# Side-chain replacements in a nanobody against L-ectoine synthase

The site on bacterial L-ectoine synthase posed a problem of mixed chemistry. Its strands and adjoining loops presented aromatic and aliphatic side chains among acidic residues and exposed backbone groups, so a binder had to cover nonpolar surface while accommodating polar neighbors. All structures and effects described here were computed, and none was confirmed by experiment.

Target sequence: MIVRYAEQEVNGPNYSTFETGTSLRLLTRVDGVGFSFHDTHLLANSTLNLWYKNHIEANYIIEGEGELENLETGEVFPVRPGFMYTLDKNDRHQMRTTTAMRIICVFTPALVGSEKHDQDGSYPLL

Starting nanobody sequence: QVQLVESGGGLVQAGGSLRLSCAASGSISSFKFLGWYRQAPGKQRELVAAIPSGLYPAYADSVKGRFTLSRDNAKNTVYLQMNSLKPEDTAVYYCNVSDEENYWGQGTQVTVSS

The two are predicted to dock like this:
């Protein structure tokens, strides 16, 4: 059993910043469970271009509103609390936030915690 | 509509300290994201420190242990205490709050001399 309180993790290496927000990584590869688990906050009016070539990501929206576009098909989905989406086929996509957004993210294989998005919006395998 | 006004920037020697303030024209207690960004000439704006709703402050690796973000909800003010300043910290610093919209201040210049 692994238990963590977010306030105990915020001074460690698993709480990081990026241009459009923050990611608190509550499970990472060192935990040995096969996936990582992230609490992510995004600014309002942000646009993120993403393409996870090496991972499957499942996302669950806790707070906020926006749009998700599949850049391969052109489909656009309204994003709101209770919305789940999974990038199961390395789908190239764009997240557009209208309001500030909080997302629970799960990656498999797990992130180490030090990865940065490359210019294509992917995490490398480490 | 929220207006943000930064203050406390200036010229300081390396190893010195500055405290930046960001006064908001409205309540900040309900915002989902409070933060400080900086932009050096010729570089992209980077997030320096932020308080996402329900969490404690996050810091960029380059400032962790040196900078402290705090807030005073009664004064509708966000602070950035910057200690052990380095020339690499030279930038325009911008206050940000985010909820239904994304609000930015006009920026305050911080210059760290060697």
């Amino acid at each position: 059993m692994i238990v963590r309180y977010a306030e105990q993790e915020v001074n460690g290496p698993n709480y990081s910043t990026f241009e459009t927000g923050t990611s608190l990584r509550l499970l990472t590869r060192v935990d040995g469970v096969g996936f990582s688990f992230h609490d992510t906050h995004l600014l309002a009016n942000s646009t993120l271009n993403l393409w996870y070539k090496n991972h499957i990501e499942a996302n669950y929206i806790i707070e906020g509103e926006g749009e998700l576009e599949n850049l391969e098909t052109g489909e656009v989905f309204p994003v709101r609390p209770g919305f789940m989406y999974t990038l199961d086929k390395n789908d190239r996509h764009q997240m557009r936030t209208t309001t500030a957004m909080r997302i629970i993210c799960v990656f498999t294989p797990a992130l180490v915690g030090s990865e940065k998005h490359d210019q294509d919006g992917s995490y490398p395998l480490l | 509509q929220v207006q943000l006004v930064e203050s406390g920037g200036g010229l300081v020697q390396a190893g010195g300290s500055l405290r930046l303030s960001c006064a908001a024209s409205g309540s900040i207690s309900s915002f989902k994201f409070l933060g400080w960004y900086r932009q050096a000439p010729g570089k992209q704006r980077e997030l320096v420190a932020a308080i996402p709703s329900g969490l404690y402050p996050a810091y960029a690796d380059s400032v962790k242990g040196r900078f402290t973000l705090s807030r005073d909800n009664a004064k509708n003010t966000v602070y950035l205490q910057m200690n052990s300043l380095k020339p690499e910290d030279t930038a325009v610093y911008y206050c940000n709050v985010s909820d239904e919209e994304n609000y930015w201040g006009q920026g305050t210049q911080v210059t760290v001399s060697s």

Residues were numbered sequentially along each chain, without an antibody numbering scheme. Each mutant was built on the best design up to that point, called the baseline, and compared with it.

## 1. K32R and S98V

With K32R and S98V, the binder was predicted to rank far below the baseline. In the starting design, K32 in CDR1 lay against target A100, while S98 in CDR3 touched target L43 and hydrogen-bonded to the backbone of target A44. The mutant could not be placed reliably, so the effects of the larger cation and the missing hydroxyl could not be separated.

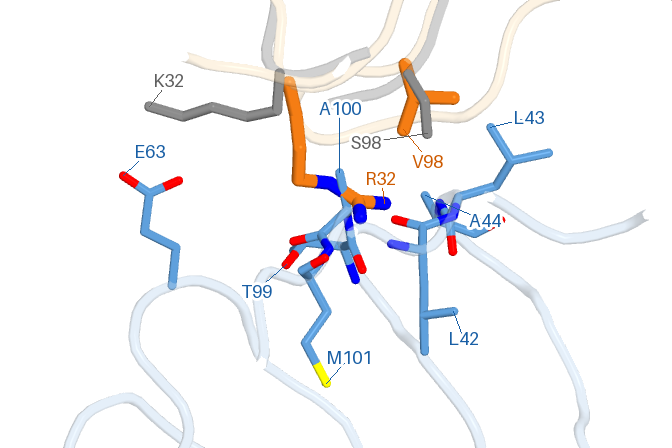
K32R and S98V overlaid on the baseline pose near target L43, A44 and A100, with old side chains in gray, new ones in orange and target residues in blue. Dashes in these pictures mark polar contacts in a single prediction; the text counts only contacts that most of the models share.

## 2. E100R and E101N

Introduced into the baseline, E100R and E101N produced no net change in predicted binding. Both CDR3 glutamates had only grazed the target. R100 formed a salt bridge with target E65 and rested against target T99, while N101 remained marginal. The new ion pair may have been too exposed to solvent to contribute much, and the baseline was kept.

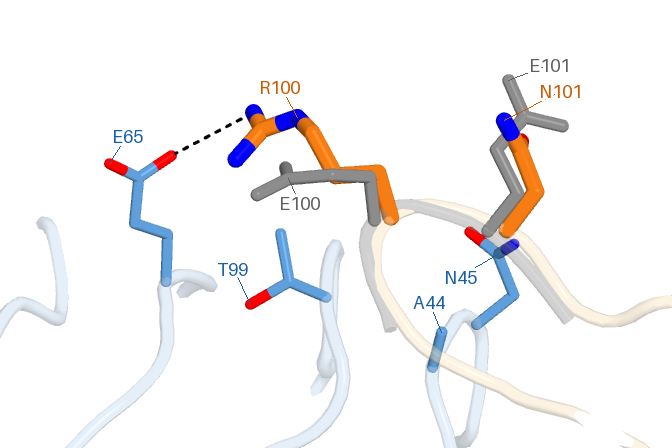
E100R and E101N beside target A44, N45, E65 and T99.

## 3. S53P and N102L

The S53P/N102L mutant was predicted to be about as able to bind as the baseline. In CDR2, proline, which has no amide hydrogen, gave up the backbone hydrogen bond from S53 to target H41. In CDR3, L102 kept contact with target L43 but lost the bond to A44. New backbone bonds from binder L47 and Y59 to target T17 may have compensated. Neither replacement was retained.

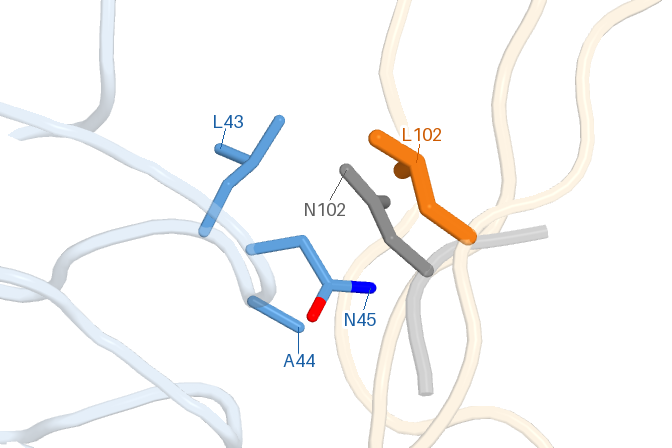
N102L beside target L43, A44 and N45.

## 4. P57T and S98M

Given P57T and S98M, the model expected greatly diminished binding, and it found no dependable pose. P57 in CDR2 had only brushed target V10 and Y15, whereas S98 had sat against target L43 and A44. A long, nonpolar methionine may have fitted that spot poorly, although the loss of proline could also have contributed.

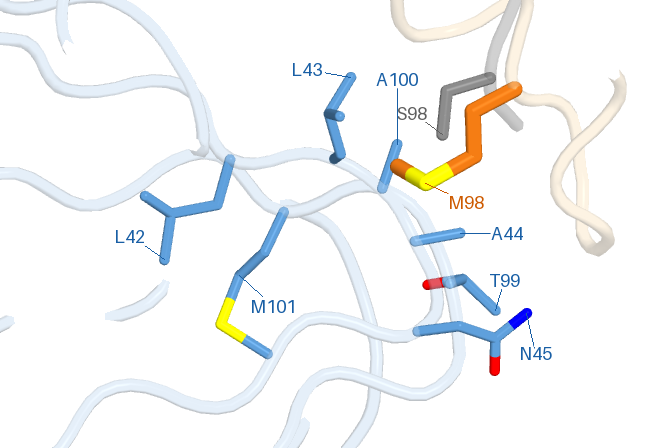
S98M overlaid on the baseline pose near target L43, A44 and A100.

## 5. P57Y and D99Y

With P57Y and D99Y, the binder ranked above the baseline in predicted binding. Y57 made only faint contact with target Y15, and Y99 in CDR3 kept the aspartate's backbone bond to target A100, so neither ring explained the gain directly. Nearby, binder S53 exchanged its backbone bond to target H41 for a side-chain bond and closer packing, and binder Y56 reached target A6. The benefit may therefore have been indirect. This mutant became the baseline.

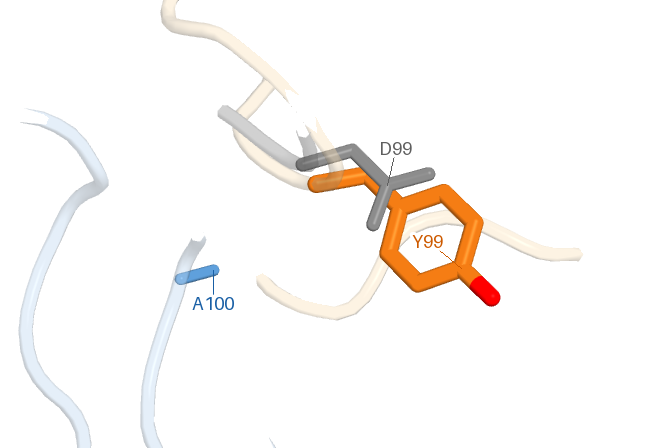
D99Y beside target A100.

## 6. P52T and A58Y

Introduced into the new baseline, P52T and A58Y produced a large predicted loss of binding, with no reliable placement. Both sites were in CDR2, where P52 had rested on target T22 and H41, and A58 on target Y15. Threonine may have relaxed a loop shape held by proline, or tyrosine may have crowded a space suited to a methyl group.

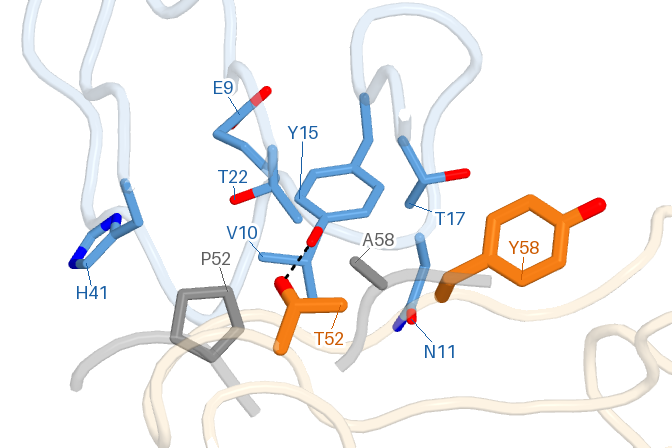
P52T and A58Y near target Y15, T17, T22 and H41.

## 7. S98V and Y99W

The S98V/Y99W mutant was predicted to be far less able to bind, and its pose was uncertain. Y99 had held target A100 through backbone atoms, which tryptophan also offers, whereas valine removed the S98 hydroxyl beside target A44. The recurrence of S98V in a large loss cast suspicion on it, though it was never tested alone.

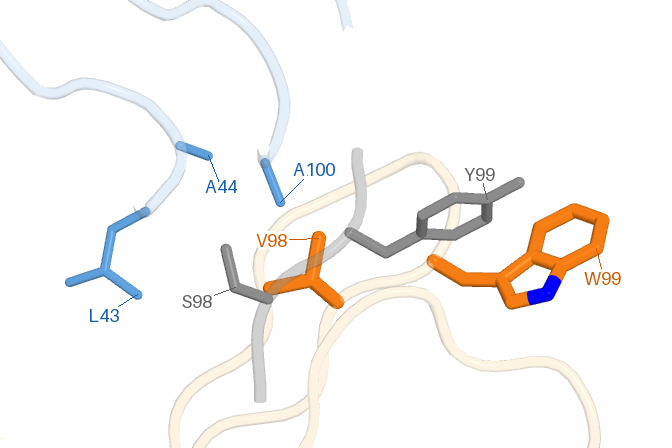
S98V and Y99W near target L43, A44 and A100.

## 8. P52Y and A58S

Given P52Y and A58S, the model expected much weaker binding and gave no trustworthy complex. Serine added only a hydroxyl where A58 had met target Y15, while tyrosine put a large, rotatable ring where proline had fitted against target T22 and H41. Position 52 seemed the likelier cause, as an inference from the size of the change.

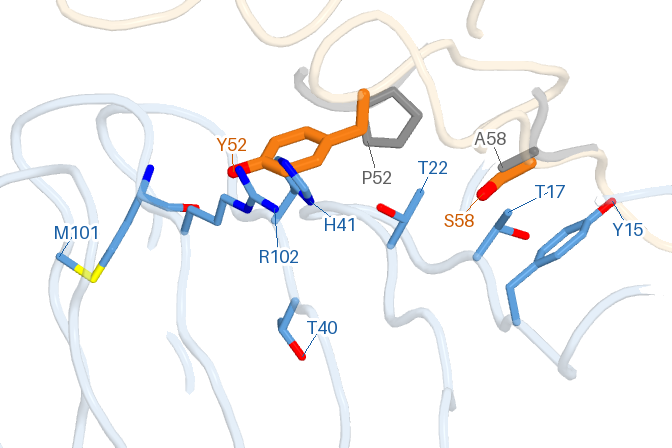
P52Y and A58S overlaid on the baseline pose near target Y15, T22 and H41.

## 9. S53N and Y59L

With S53N and Y59L, the binder was predicted to rank alongside the baseline, which was retained. N53 stayed against target H41 without the serine's hydrogen bond, suggesting that this bond was dispensable. L59 in CDR2 preserved the bond to target Y15, which came from the binder's backbone and needed no aromatic ring.

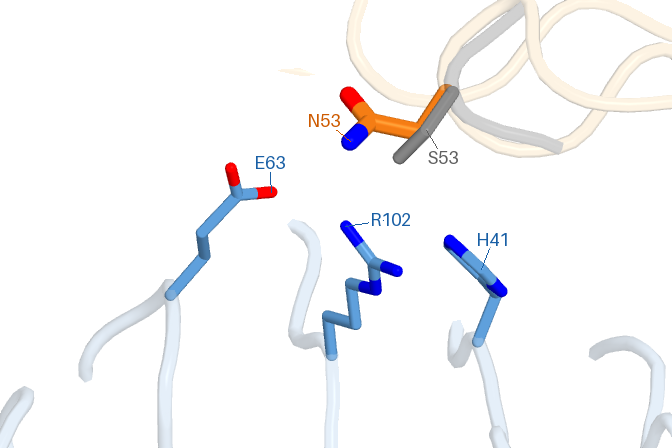
S53N beside target H41, E63 and R102.

## 10. F33Y and L55R

Introduced into the baseline, F33Y and L55R produced a large drop in predicted binding and left the pose unresolved. F33 in CDR1 had covered target G21, T22, H41 and L43, and L55 in CDR2 had shared a backbone bond with target E7. An added hydroxyl may have been hard to bury at position 33, but the new charge at 55 could equally have interfered.

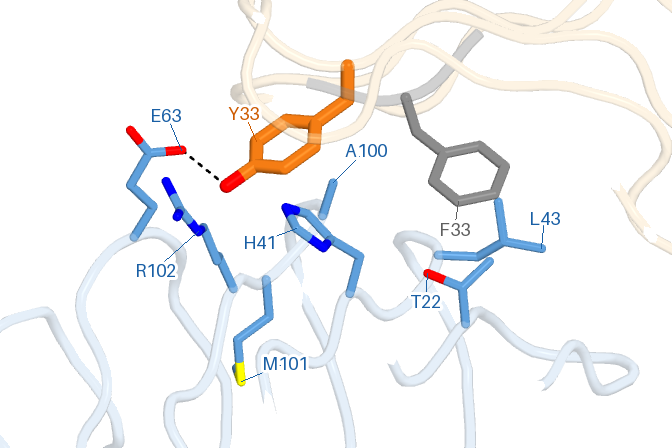
F33Y near target T22, H41, L43 and E63.

## 11. F33L and Y56R

The F33L/Y56R mutant was predicted to be less able to bind. L33 kept target H41 and L43 but no longer reached G21 or T22. Y56 in CDR2 had lain against target A6, Y15 and L24 and hydrogen-bonded to T22; arginine instead met Q8 and V10 and bonded to E7 and Y15. These new contacts apparently did not make up for the surface the two rings had covered.

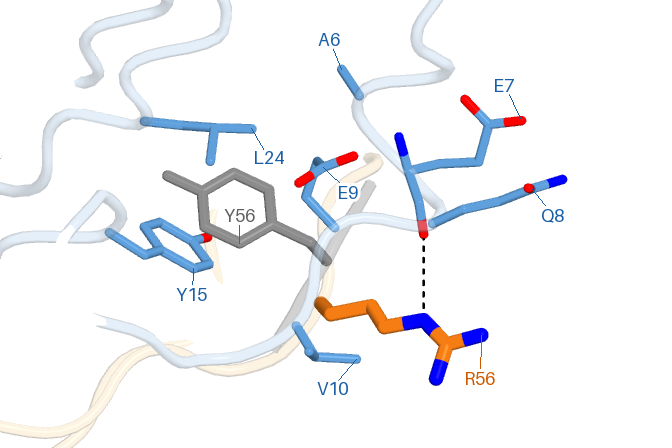
Y56R among target A6, E7, Q8, V10, Y15 and L24.

## 12. P52L and N102G

Given P52L and N102G, the model expected sharply diminished binding, in a shifted pose. L52 touched target H41 and L43 instead of T22 and H41, and binder F33 came away from target G21, T22 and H41. Glycine gave up the hold of N102 on target A44. Leucine may have displaced the neighboring phenylalanine, although the contribution of glycine was not isolated.

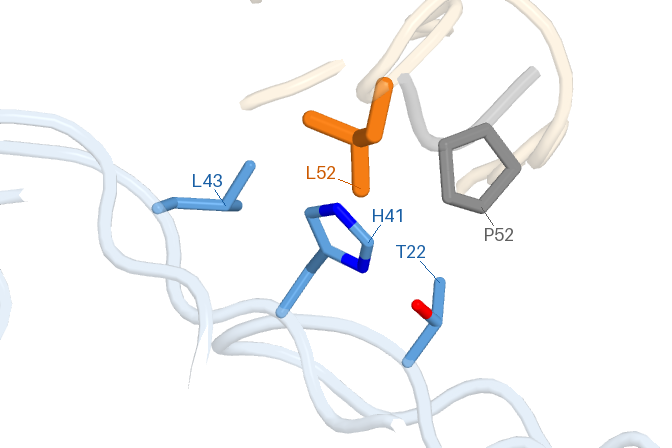
P52L beside target T22, H41 and L43.

## 13. N96T and S98T

With N96T and S98T, the binder was predicted to rank above the baseline, and both CDR3 replacements were carried forward. T96 lost the asparagine's slight contact with target L43. T98 only skimmed target L43 and A100 and lacked the serine's bond to A44, so that bond was apparently not essential. The backbone bond to target A100 passed from binder Y99 to binder E100. The contacts did not account for the gain, though strand-favoring threonines may have steadied the base of the loop.

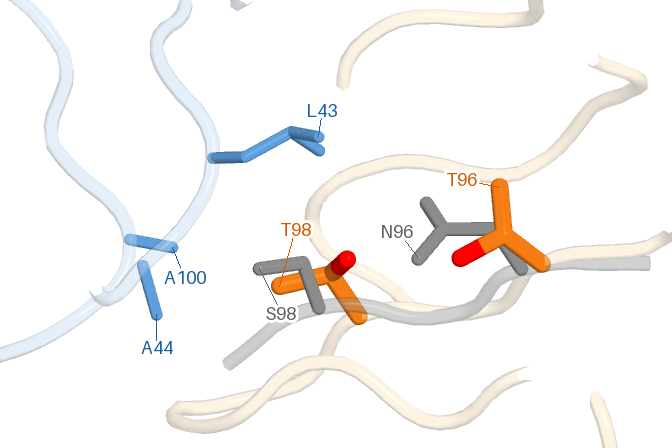
S98T and N96T near target L43, A44 and A100.

## 14. Y57P and E101Y

Introduced into this baseline, Y57P and E101Y produced a large loss in predicted binding. The restored P57 made only light contact with target V10 and Y15, and Y101 lost the glutamate's faint touch on target A44. Elsewhere, binder F33 and S53 both let go of target H41. Together with mutant 5, this suggested that Y57 helped position CDR2 indirectly, but E101Y could not be excluded as the cause.

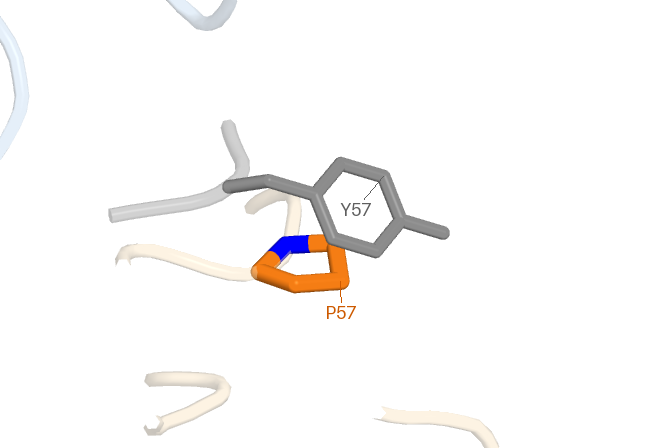
Y57P, with no target residue close enough to be drawn.

## 15. P52V and N102K

The P52V/N102K mutant was predicted to be much less able to bind, and no credible pose emerged. Valine, though close to proline in size, lacked the ring that had met target T22 and H41 and constrained the backbone. Lysine put a long, charged chain where the N102 amide had bonded to target A44. Either change could have been responsible.

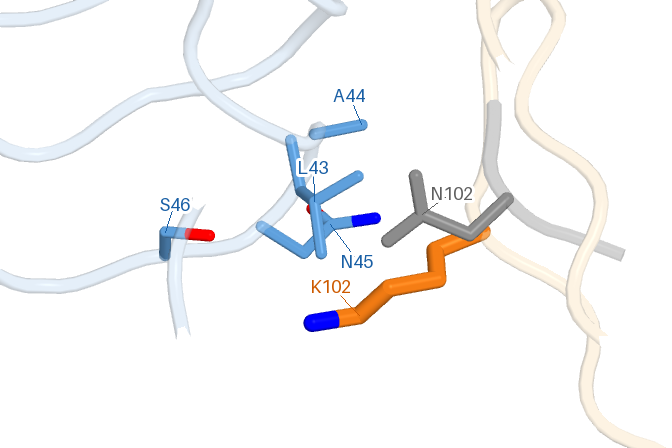
N102K near target L43, A44, N45 and S46.

## 16. S53F and N102Q

Given S53F and N102Q, the model expected markedly poorer binding. Q102 preserved the asparagine's bond and packing with target A44. F53 lost the hydrogen bond to target H41 and extended to target R102, while binder F33 lost target G21 and T22 and binder E100 lost its bond to target A100. Bulk at position 53 was the more plausible source of the disturbance.

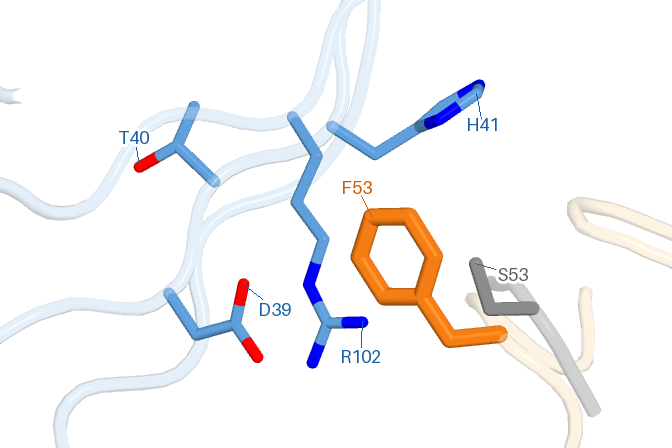
S53F beside target D39, T40, H41 and R102.

## 17. S53L and Y57K

With S53L and Y57K, the binder was predicted to rank far below the baseline. L53 left target H41 for target R102, K57 remained marginal at target Y15, and binder K32 lost contact with target A100. Because proline and asparagine had been tolerated at 53, nonpolar bulk seemed a likelier problem than the missing hydrogen bond, although removing Y57 may also have mattered.

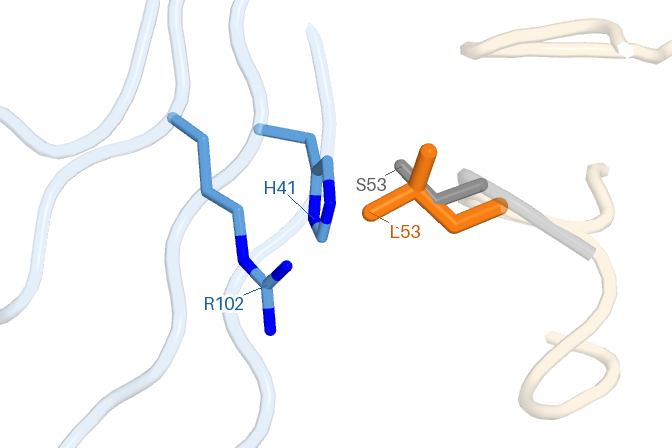
S53L beside target H41 and R102.

## The resulting design and the preferences of the site

Mutant 13 was the best design overall. It carried P57Y, D99Y, N96T and S98T, had a confidently modelled interface, and was predicted to bind far better than the starting nanobody.

Final sequence: QVQLVESGGGLVQAGGSLRLSCAASGSISSFKFLGWYRQAPGKQRELVAAIPSGLYYAYADSVKGRFTLSRDNAKNTVYLQMNSLKPEDTAVYYCTVTYEENYWGQGTQVTVSS

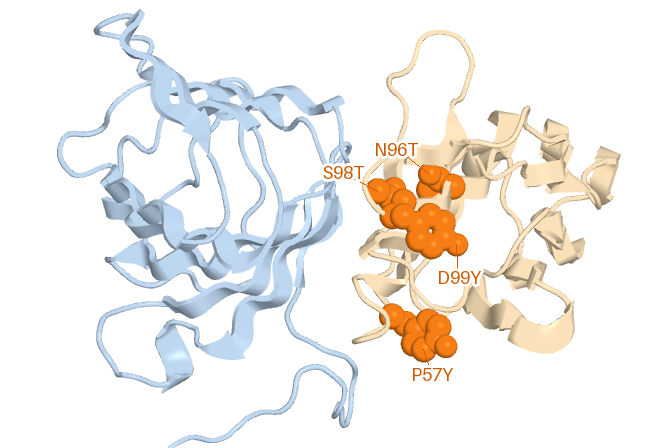
The whole final complex, with the target in pale blue, the binder in pale orange and side chains that differ from the start as orange spheres.

Because replacements were made in pairs, the preferences at individual positions remained inferences. The predictions favored an aromatic core, with binder F33 over target G21, T22, H41 and L43, and binder Y56 against target P13, Y15 and L24 with a hydrogen bond to T22. Between these rings they favored proline at 52, where every replacement accompanied a large predicted loss, and a compact residue at 53 beside target H41. Alanine at 58 suited the approach to target Y15.

Around that core, binder K32 paired with target E63, and framework residues Y37, L47, K64 and W104 extended the contact to target E19, T17, Y15 and L43, respectively. Binder residues 59 and 100 bonded through their backbones, and each had tolerated a different side chain. N102 held target A44, although leucine was accommodated there. Position 98 appeared to prefer a small hydroxyl-bearing residue, and tyrosines at 57 and 99 and threonine at 96 accompanied predicted gains with little direct side-chain contact.

The predictions argued against removing P52, exchanging the rings at 33 and 56, and placing phenylalanine or leucine at 53 or valine or methionine at 98. They favored keeping the compact, aromatic fit around target Y15, T22, H41 and L43 over adding charge or bulk to it.